Substitutions in a nanobody against a CheY-like chemotaxis protein from Amorphus

The binder covers a mostly helical surface of the Amorphus CheY-like chemotaxis protein, along with adjoining loops, where nonpolar side chains lie among charged ones. It is a 121-residue nanobody (VHH) whose three variable loops, CDR1 to CDR3, sit on a supporting framework. All structures and outcomes are computed predictions, with no laboratory measurement behind them.

Target sequence: MAPFKILMCDDEAEIVEELSEFFNEHGWEVRLCHNTVDAKRLLVEGPRPDLLLTDLRLDDRDGTSLIAFAQALPKEMRPQLHAIMTGYVIEDTTADDLGADVLYLKPVDPVALLNDVERRLAI

Starting binder sequence: QVQLQESGGGLVQAGGSLRLSCAASGTLSGILRMGWYRQAPGKEREFVAAIFEGGILAYADSVKGRFTISRDNAKNTVYLQMNSLKPEDTAVYYCAVLRLLPGGYRPTEYWGQGTQVTVSS

The predicted pose of the binder on its target:
């Protein structure tokens, strides 16, 4: 059985490295990127991730543009789950309003994040 | 709001080449993707090739190395150069543009009327 794949996009390297190590320890194949240009390239080149996890503010751009890009991919290239991390409360805004499947508020509890993501991908 | 006009389809022998064009007009801000899909009779429409914002190119595995997508920004035209054509490439080819409206998070897709490509053996 192939491992779950995550593309994790955040320009704060120290925080994302810790989260990346946690996912690796739990059997995930992790790829990191720190800007939208590299993230878009990795999405097109493959392999297709099961999860795209991006900060809402990535390299001074709106992380929702990366989500829109990913949703524009052909089905065979498109991530199965699209998630946003954010450092602040977005009042009256749902994940769906931003084009994503789920929002996580930073600082993220790695255990809670992993459990929730695996539950959403469990089939 | 976006109008697409395809041209360049036709009948060609296997091993031959065709070049499709798609001229876009109307409101062209916020384009995420311009590209080509195709649909053979009795089959689902499938992705062929696209140019994304920033010049990123994507191809279906079945056409890699044979088809090349390009764009003329001055003419708002995207091209599909199709080489080494096979009977399996026979389909109606559709130009498609995906545009993100200002202030929106859900893109809107626009389609051309399609152009027939027929590859004889």
């Amino acid at each position: 059985m192939a491992p779950f794949k995550i593309l994790m996009c955040d320009d704060e390297a120290e925080i994302v490295e810790e989260l990346s190590e946690f996912f690796n320890e739990h059997g995930w194949e992790v790829r990191l990127c720190h800007n939208t240009v590299d993230a878009k390239r990795l999405l097109v080149e493959g392999p297709r991730p099961d999860l795209l996890l991006t900060d809402l503010r990535l390299d001074d751009r709106d992380g929702t543009s990366l989500i829109a890009f990913a949703q524009a991919l052909p089905k065979e290239m498109r991530p199965q789950l699209h998630a946003i991390m954010t450092g602040y409360v977005i009042e009256d805004t749902t994940a769906d309003d931003l084009g994503a499947d789920v929002l996580y508020l930073k600082p993220v509890d790695p255990v809670a994040l992993l459990n929730d993501v695996e539950r959403r991908l469990a089939i | 709001q976006v109008q697409l006009q395809e041209s360049g389809g036709g009948l060609v022998q296997a091993g031959g080449s065709l070049r499709l064009s798609c001229a876009a007009s109307g409101t062209l801000s916020g384009i995420l993707r311009m590209g080509w899909y195709r649909q053979a009779p009795g089959k689902e429409r499938e992705f062929v090739a696209a140019i994304f914002e920033g010049g990123i190119l994507a191809y279906a595995d079945s056409v890699k190395g044979r088809f090349t997508i390009s764009r003329d920004n001055a003419k708002n035209t995207v091209y599909l150069q199709m080489n080494s054509l096979k009977p399996e490439d026979t389909a109606v080819y559709y130009c498609a543009v995906l545009r993100l409206l200002p202030g929106g998070y859900r893109p809107t897709e626009y389609w051309g009327q399609g152009t027939q490509v027929t590859v004889s053996s």

Numbering is sequential along each chain and follows no antibody scheme. In the starting binder's CDR1, L32 rests on target A68 and R33 hydrogen-bonds to the backbone of target A72. Framework F47 meets target P74. In CDR2, F52 contacts target F69, A72 and L73, E53 forms a salt bridge with target K40, and I56 lies against target K40, V44 and F69. In CDR3, L98 touches target A72, Y105 covers target T64, D97 and L98, and R106 makes a salt bridge and a backbone hydrogen bond with target D96. Each trial modifies the best design so far, called the incumbent.

Trial 1. With the starting design as the baseline, L to K at position 98 greatly raises predicted affinity. This CDR3 residue keeps its contact with target A72 and adds a hydrogen bond to the backbone of target Q71, despite approaching the like charge of target R78. Binder E53 gains contact with target F69, and binder L100 and P107 with target A68, while binder F52 leaves target A72 and binder R106 loses its backbone bond. Lysine plausibly helps by combining a nonpolar stem with a hydrogen-bonding tip. The variant becomes the incumbent.

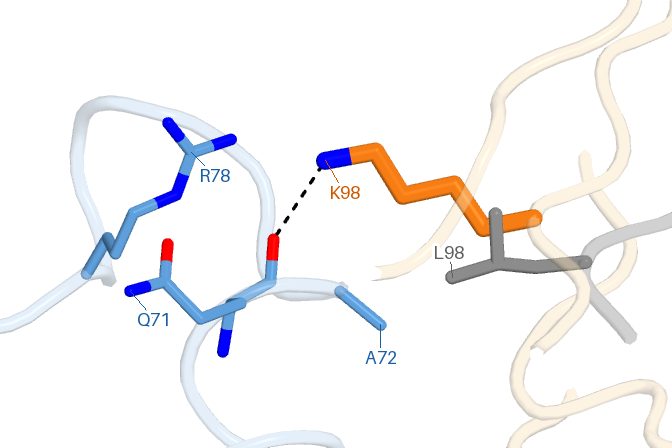
L to K at binder position 98, with the old side chain in gray, the new one in orange, and target Q71, A72 and R78 in blue. Only one of the repeated predictions is pictured each time, with dashes for its possible hydrogen bonds; only those that persist from model to model count as bonds in the text.

Trial 2. Modelling L to M at position 32 with R to G at position 106 suggests much poorer binding. In the incumbent, L32 of CDR1 contacts target A68 and A72, while R106 of CDR3 pairs with target D96, touches G99 and bonds to the A100 backbone. The variant cannot be placed reliably, so its contacts are unknown. Glycine cannot supply the salt bridge, but the two effects are not separated. Neither substitution is kept.

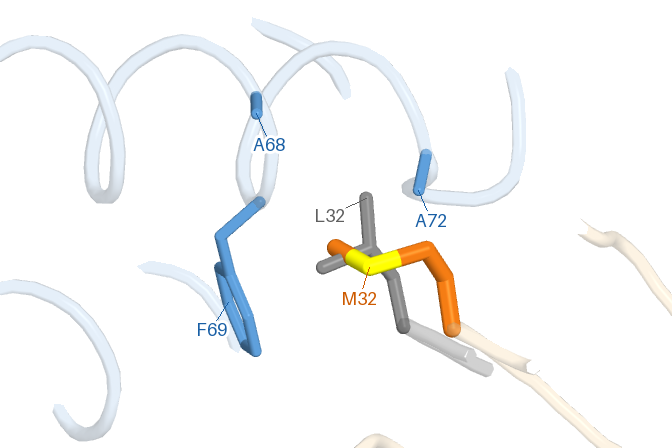
L to M at position 32, beside target A68, F69 and A72.

Trial 3. Judged against the incumbent, the variant with S to T at position 29 and K to F at position 98 has a firmer predicted hold. Position 29, in CDR1, makes no consistent target contact in either form. F98 stays on target A72, giving up the bond to target Q71 but also the positive charge near target R78. Binder A58 gains target M77, and binder P107 leaves target A68. Relief of repulsion may contribute, as may an indirect effect of threonine. Both substitutions are carried forward.

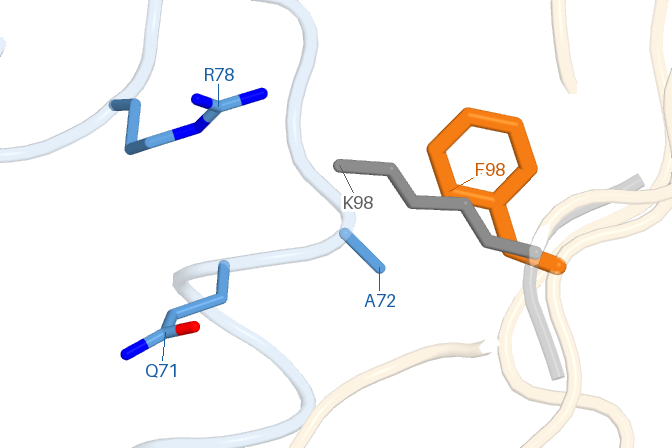
K to F at position 98, beside target Q71, A72 and R78.

Trial 4. The binder carrying P to L at position 107 is predicted to underperform the incumbent by a wide margin. Both residues contact target Q71 and A72 from CDR3, and the differences appear in CDR2. There E53 loses its salt bridge to target K40 and its contact with target F69, F52 shifts from target V44 to A72, and I56 gains target F69. Proline restricts the backbone, so it may maintain a loop shape that seats the whole binder. P107 stays.

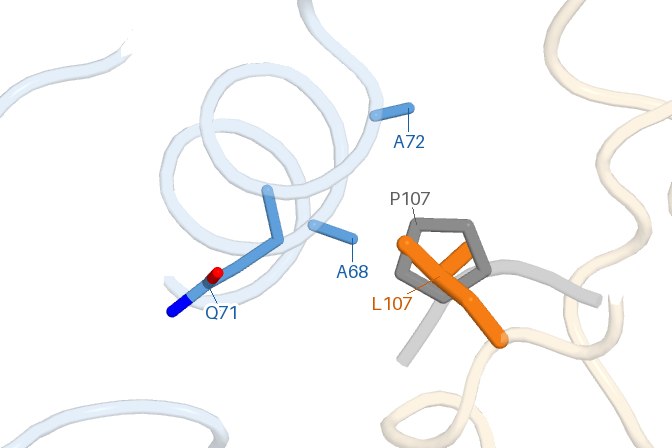
P to L at position 107, beside target A68, Q71 and A72.

Trial 5. With Y to L introduced at position 105, predicted affinity falls sharply. The CDR3 tyrosine spans target T64, D97 and L98, whereas leucine reaches only target L98. A broad aromatic ring appears to cover this patch in a way that a smaller, branched side chain cannot. The incumbent stands.

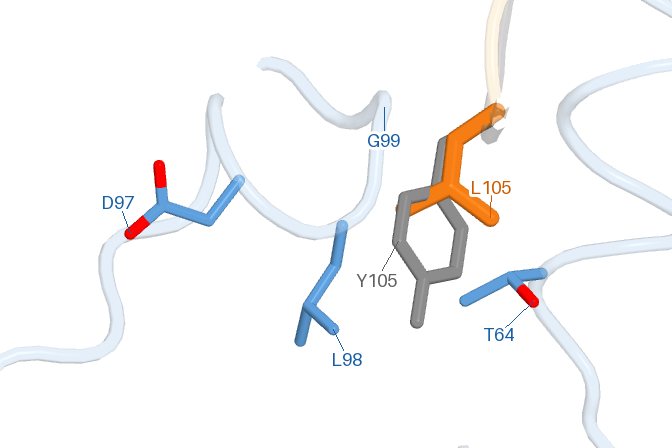
Y to L at position 105, beside target T64, D97, L98 and G99.

Trial 6. Relative to the incumbent, F to L at position 52 greatly lowers predicted affinity. In CDR2, phenylalanine lies against target V44, F69 and L73. Leucine retains only F69, and binder I56 also loses target K40. Nonpolar character alone seems insufficient here, with the ring probably needed to fill the space among these residues. The substitution is dropped.

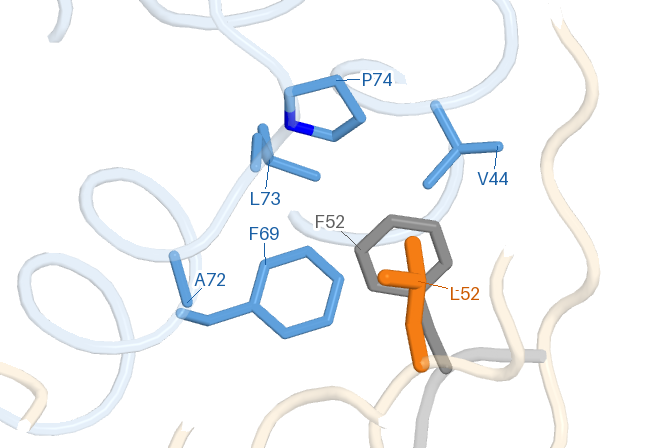
F to L at position 52, beside target V44, F69, A72, L73 and P74.

Trial 7. Evaluating R to L at position 106 suggests much poorer modelled binding. In this incumbent, the arginine forms a salt bridge with target D96, hydrogen-bonds to target Q71 and touches target G99. Leucine still contacts Q71 and G99 but can make neither polar interaction, which is the likely cost. R106 is retained.

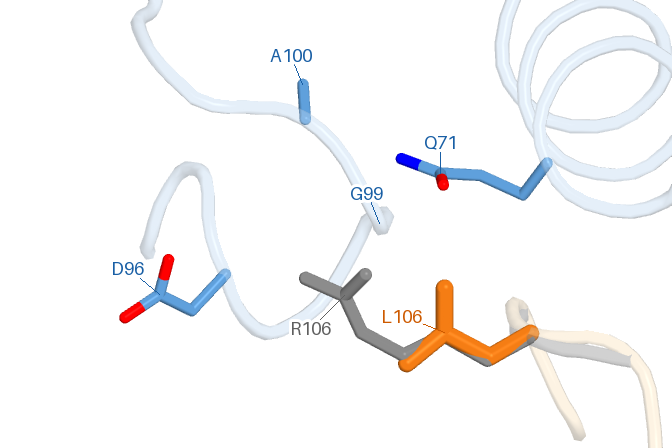
R to L at position 106, beside target Q71, D96, G99 and A100.

Trial 8. Compared with the incumbent, the variant with R to L at position 33 has a firmer predicted hold. This CDR1 residue loses its hydrogen bond to the backbone of target A72 but still rests against that residue. Binder L32 gains target F69 and binder F52 gains target P74 and M77, while binder A58 leaves M77. The smaller, uncharged side chain may let its neighbours settle onto the nonpolar surface. The variant becomes the incumbent.

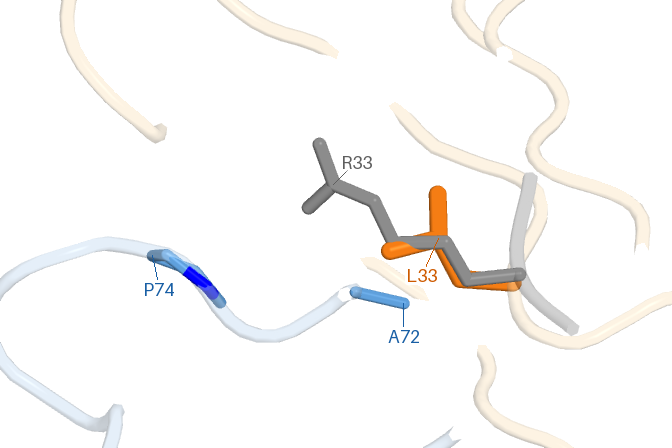
R to L at position 33, beside target A72 and P74.

Trial 9. The binder carrying G to D at position 55, I to L at position 56, F to K at position 98 and G to A at position 104 is predicted to outperform the incumbent. Positions 55 in CDR2 and 104 in CDR3 have no lasting target contact before or after, and L56 meets target K40, R41 and V44 as isoleucine does. K98 adds a hydrogen bond to the backbone of target A72 and again lies near target R78. Binder A58 regains target M77, while binder L33, E53 and L100 lose packing against target A72, K40 and S65, respectively. No single substitution can be credited, and all four are carried forward.

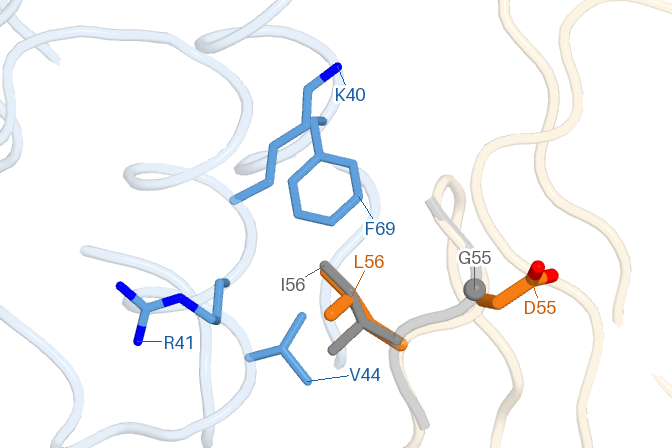
I to L at position 56 and G to D at position 55, with target K40, R41, V44 and F69.

Trial 10. With L to N introduced at position 100, predicted affinity holds about steady. Asparagine keeps this CDR3 position on target A68, adding contact with target T64 and a hydrogen bond to the backbone of target S65. Binder L32 gains target T64 and A68, and binder E53 packs against target K40, but binder Y105 loses target T64 and D97. The gains and losses may cancel. The incumbent keeps L100.

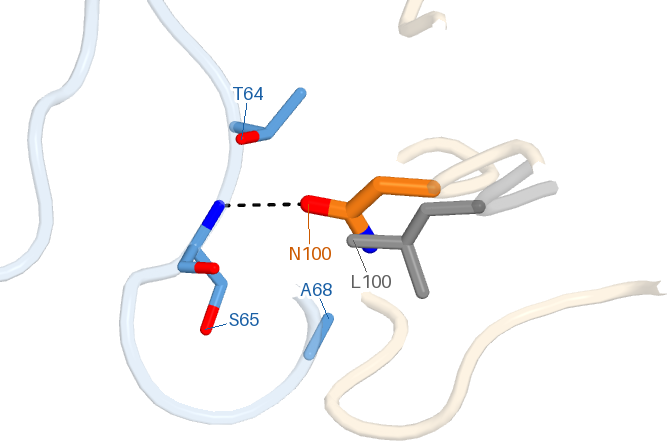
L to N at position 100, beside target T64, S65 and A68.

Trial 11. With the incumbent as the baseline, E to M at position 53 lowers predicted affinity. Methionine preserves the CDR2 contact with target F69 but cannot form the salt bridge to target K40. Since no other contact changes, the charge pair is probably what glutamate contributes. E53 stays.

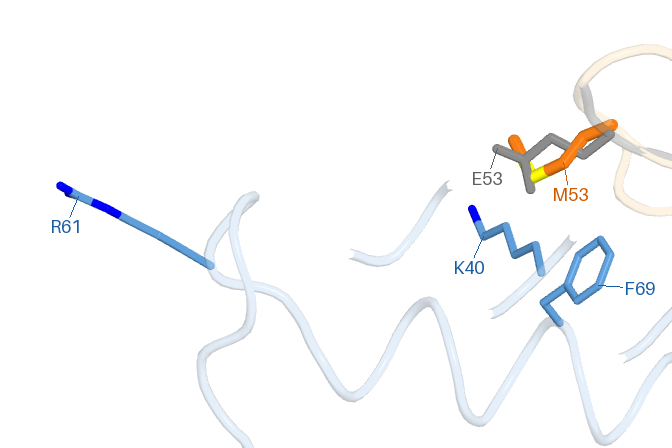
E to M at position 53, beside target K40, R61 and F69.

Trial 12. Modelling L to I at position 32, F to L at position 52, L to F at position 56 and R to E at position 106 suggests poorer binding. I32 adds target A68 to its contacts, and F56 keeps the same three partners. L52 loses target P74 and M77, while E106 gives up arginine's interactions and sets a negative charge beside target D96. Trials 6 and 7 make the last two substitutions the likelier causes, though this trial isolates neither. None is kept.

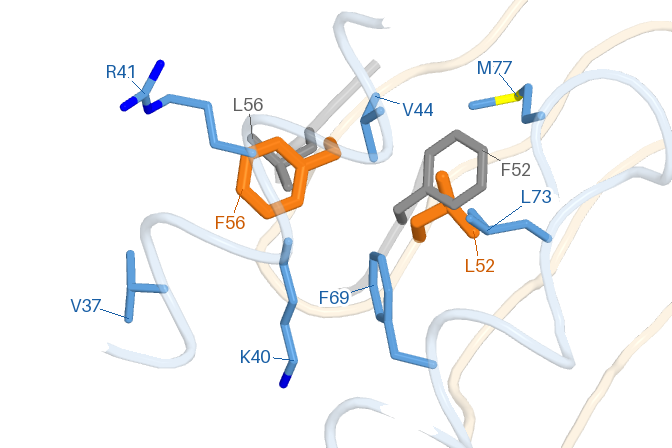
F to L at position 52 and L to F at position 56, with target V37, K40, R41, V44, F69, L73 and M77.

Trial 13. Judged against the incumbent, the variant with L to Y at position 33 and L to A at position 56 has a looser predicted hold. Where L33 only grazes target A72 and P74, tyrosine contacts both and bonds to the A72 backbone. A56 keeps target V44 but loses K40 and R41, and binder F52 loses target P74. Either the shorter reach at 56 or the added bulk at 33 could be responsible. Both substitutions are dropped.

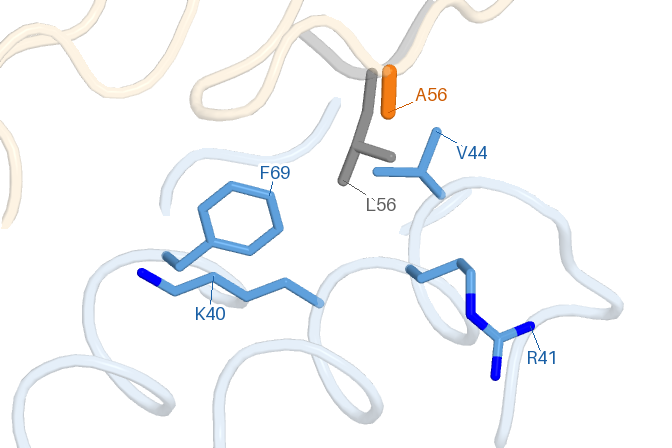
L to A at position 56, beside target K40, R41, V44 and F69.

Trial 14. The binder carrying L to W at position 56 roughly matches the incumbent in predicted binding. Tryptophan retains target K40, R41 and V44 and extends to V37, while binder E53 adds packing against target K40. Leucine apparently covers the useful part of this patch already, so the extra contact brings no clear benefit. L56 remains.

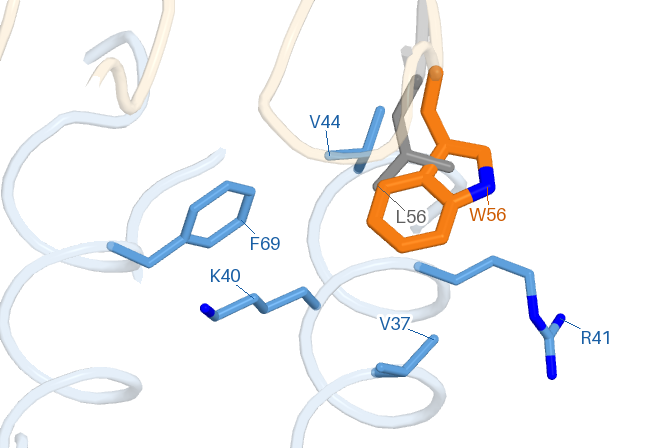
L to W at position 56, beside target V37, K40, R41, V44 and F69.

Trial 15. With F to Y introduced at position 52, predicted affinity falls. The ring still meets target V44, F69 and L73 but loses P74 and M77, while binder L33 gains target A72. The added hydroxyl may be hard to accommodate among these nonpolar residues. The incumbent stands.

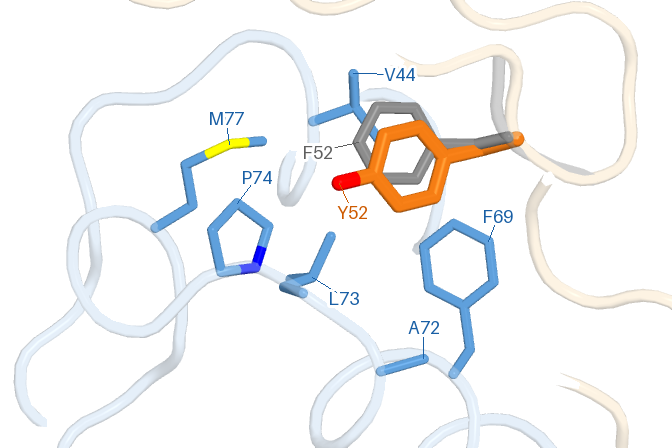
F to Y at position 52, beside target V44, F69, A72, L73, P74 and M77.

Trial 16. Relative to the incumbent, Y to F at position 105 keeps predicted affinity near baseline. Phenylalanine covers target T64, D97 and L98 just as tyrosine does. Together with trial 5, this suggests that the ring matters and the hydroxyl adds little. Y105 is retained.

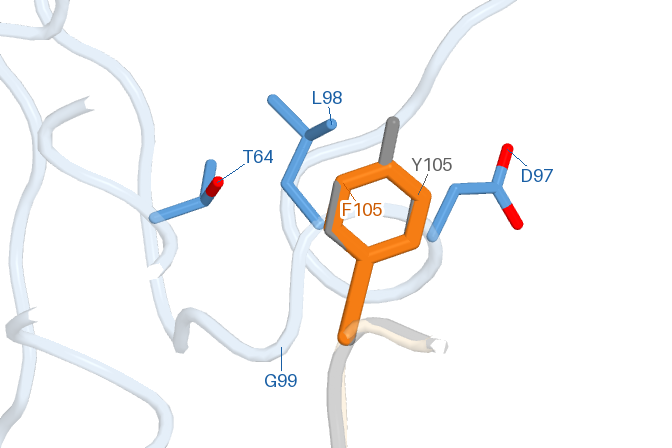
Y to F at position 105, beside target T64, D97, L98 and G99.

Trial 17. Evaluating L to V at position 32 suggests poorer modelled binding. Leucine contacts target F69 and A72, whereas valine meets target T64 instead. Binder Y105 loses target T64 and D97, although binder L33 gains target P74 and framework F47 gains a backbone hydrogen bond to target E76. The shorter side chain may shift how the binder sits. The substitution is dropped.

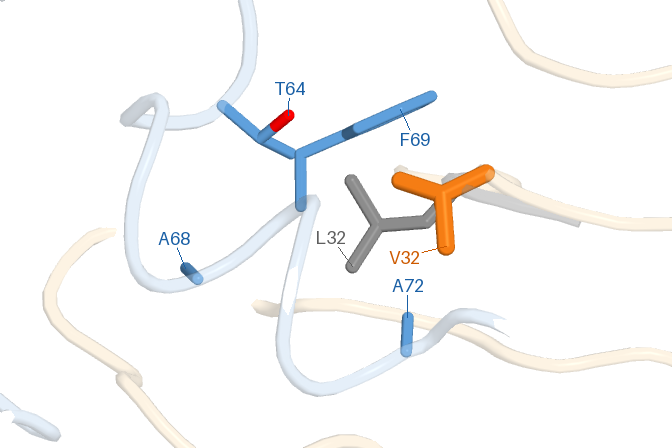
L to V at position 32, beside target T64, A68, F69 and A72.

The best design overall comes from trial 9. Its interface is modelled with confidence, and it is predicted to bind far better than the starting binder, from which it differs by T29, L33, D55, L56, K98 and A104.

Final binder sequence: QVQLQESGGGLVQAGGSLRLSCAASGTLTGILLMGWYRQAPGKEREFVAAIFEGDLLAYADSVKGRFTISRDNAKNTVYLQMNSLKPEDTAVYYCAVKRLLPGAYRPTEYWGQGTQVTVSS

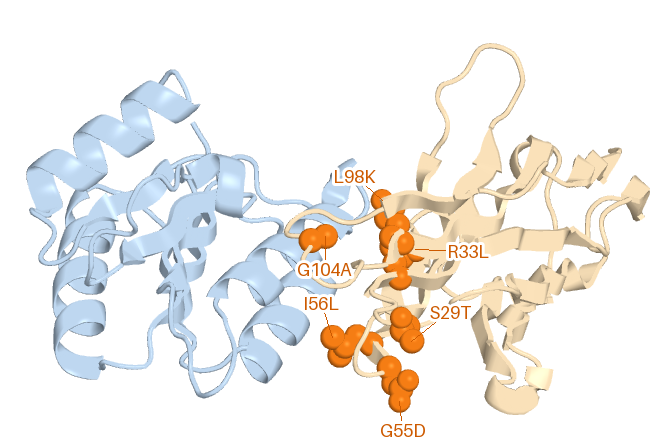
The final complex, with the target in pale blue, the binder in pale orange and the side chains that differ from the start as orange spheres.

The predictions favor a binder built on two aromatic contacts and two salt bridges. Binder position 52 prefers phenylalanine against target V44, F69, L73, P74 and M77, while position 105 accepts tyrosine or phenylalanine over target T64, D97 and L98. Glutamate at 53 complements target K40, and arginine at 106 complements target D96.

Around these, the predictions favor leucine at binder positions 32 and 33, proline at 107 and a sizeable nonpolar residue at 56, where leucine and tryptophan perform alike. Lysine is preferred to leucine at 98, although phenylalanine also appears in an improved design. The separate value of T29, D55 and A104 is unknown. The changes to avoid are replacing either ring with leucine, adding a hydroxyl at 52, removing either salt bridge, shortening 32 to valine and exchanging the proline at 107 for leucine.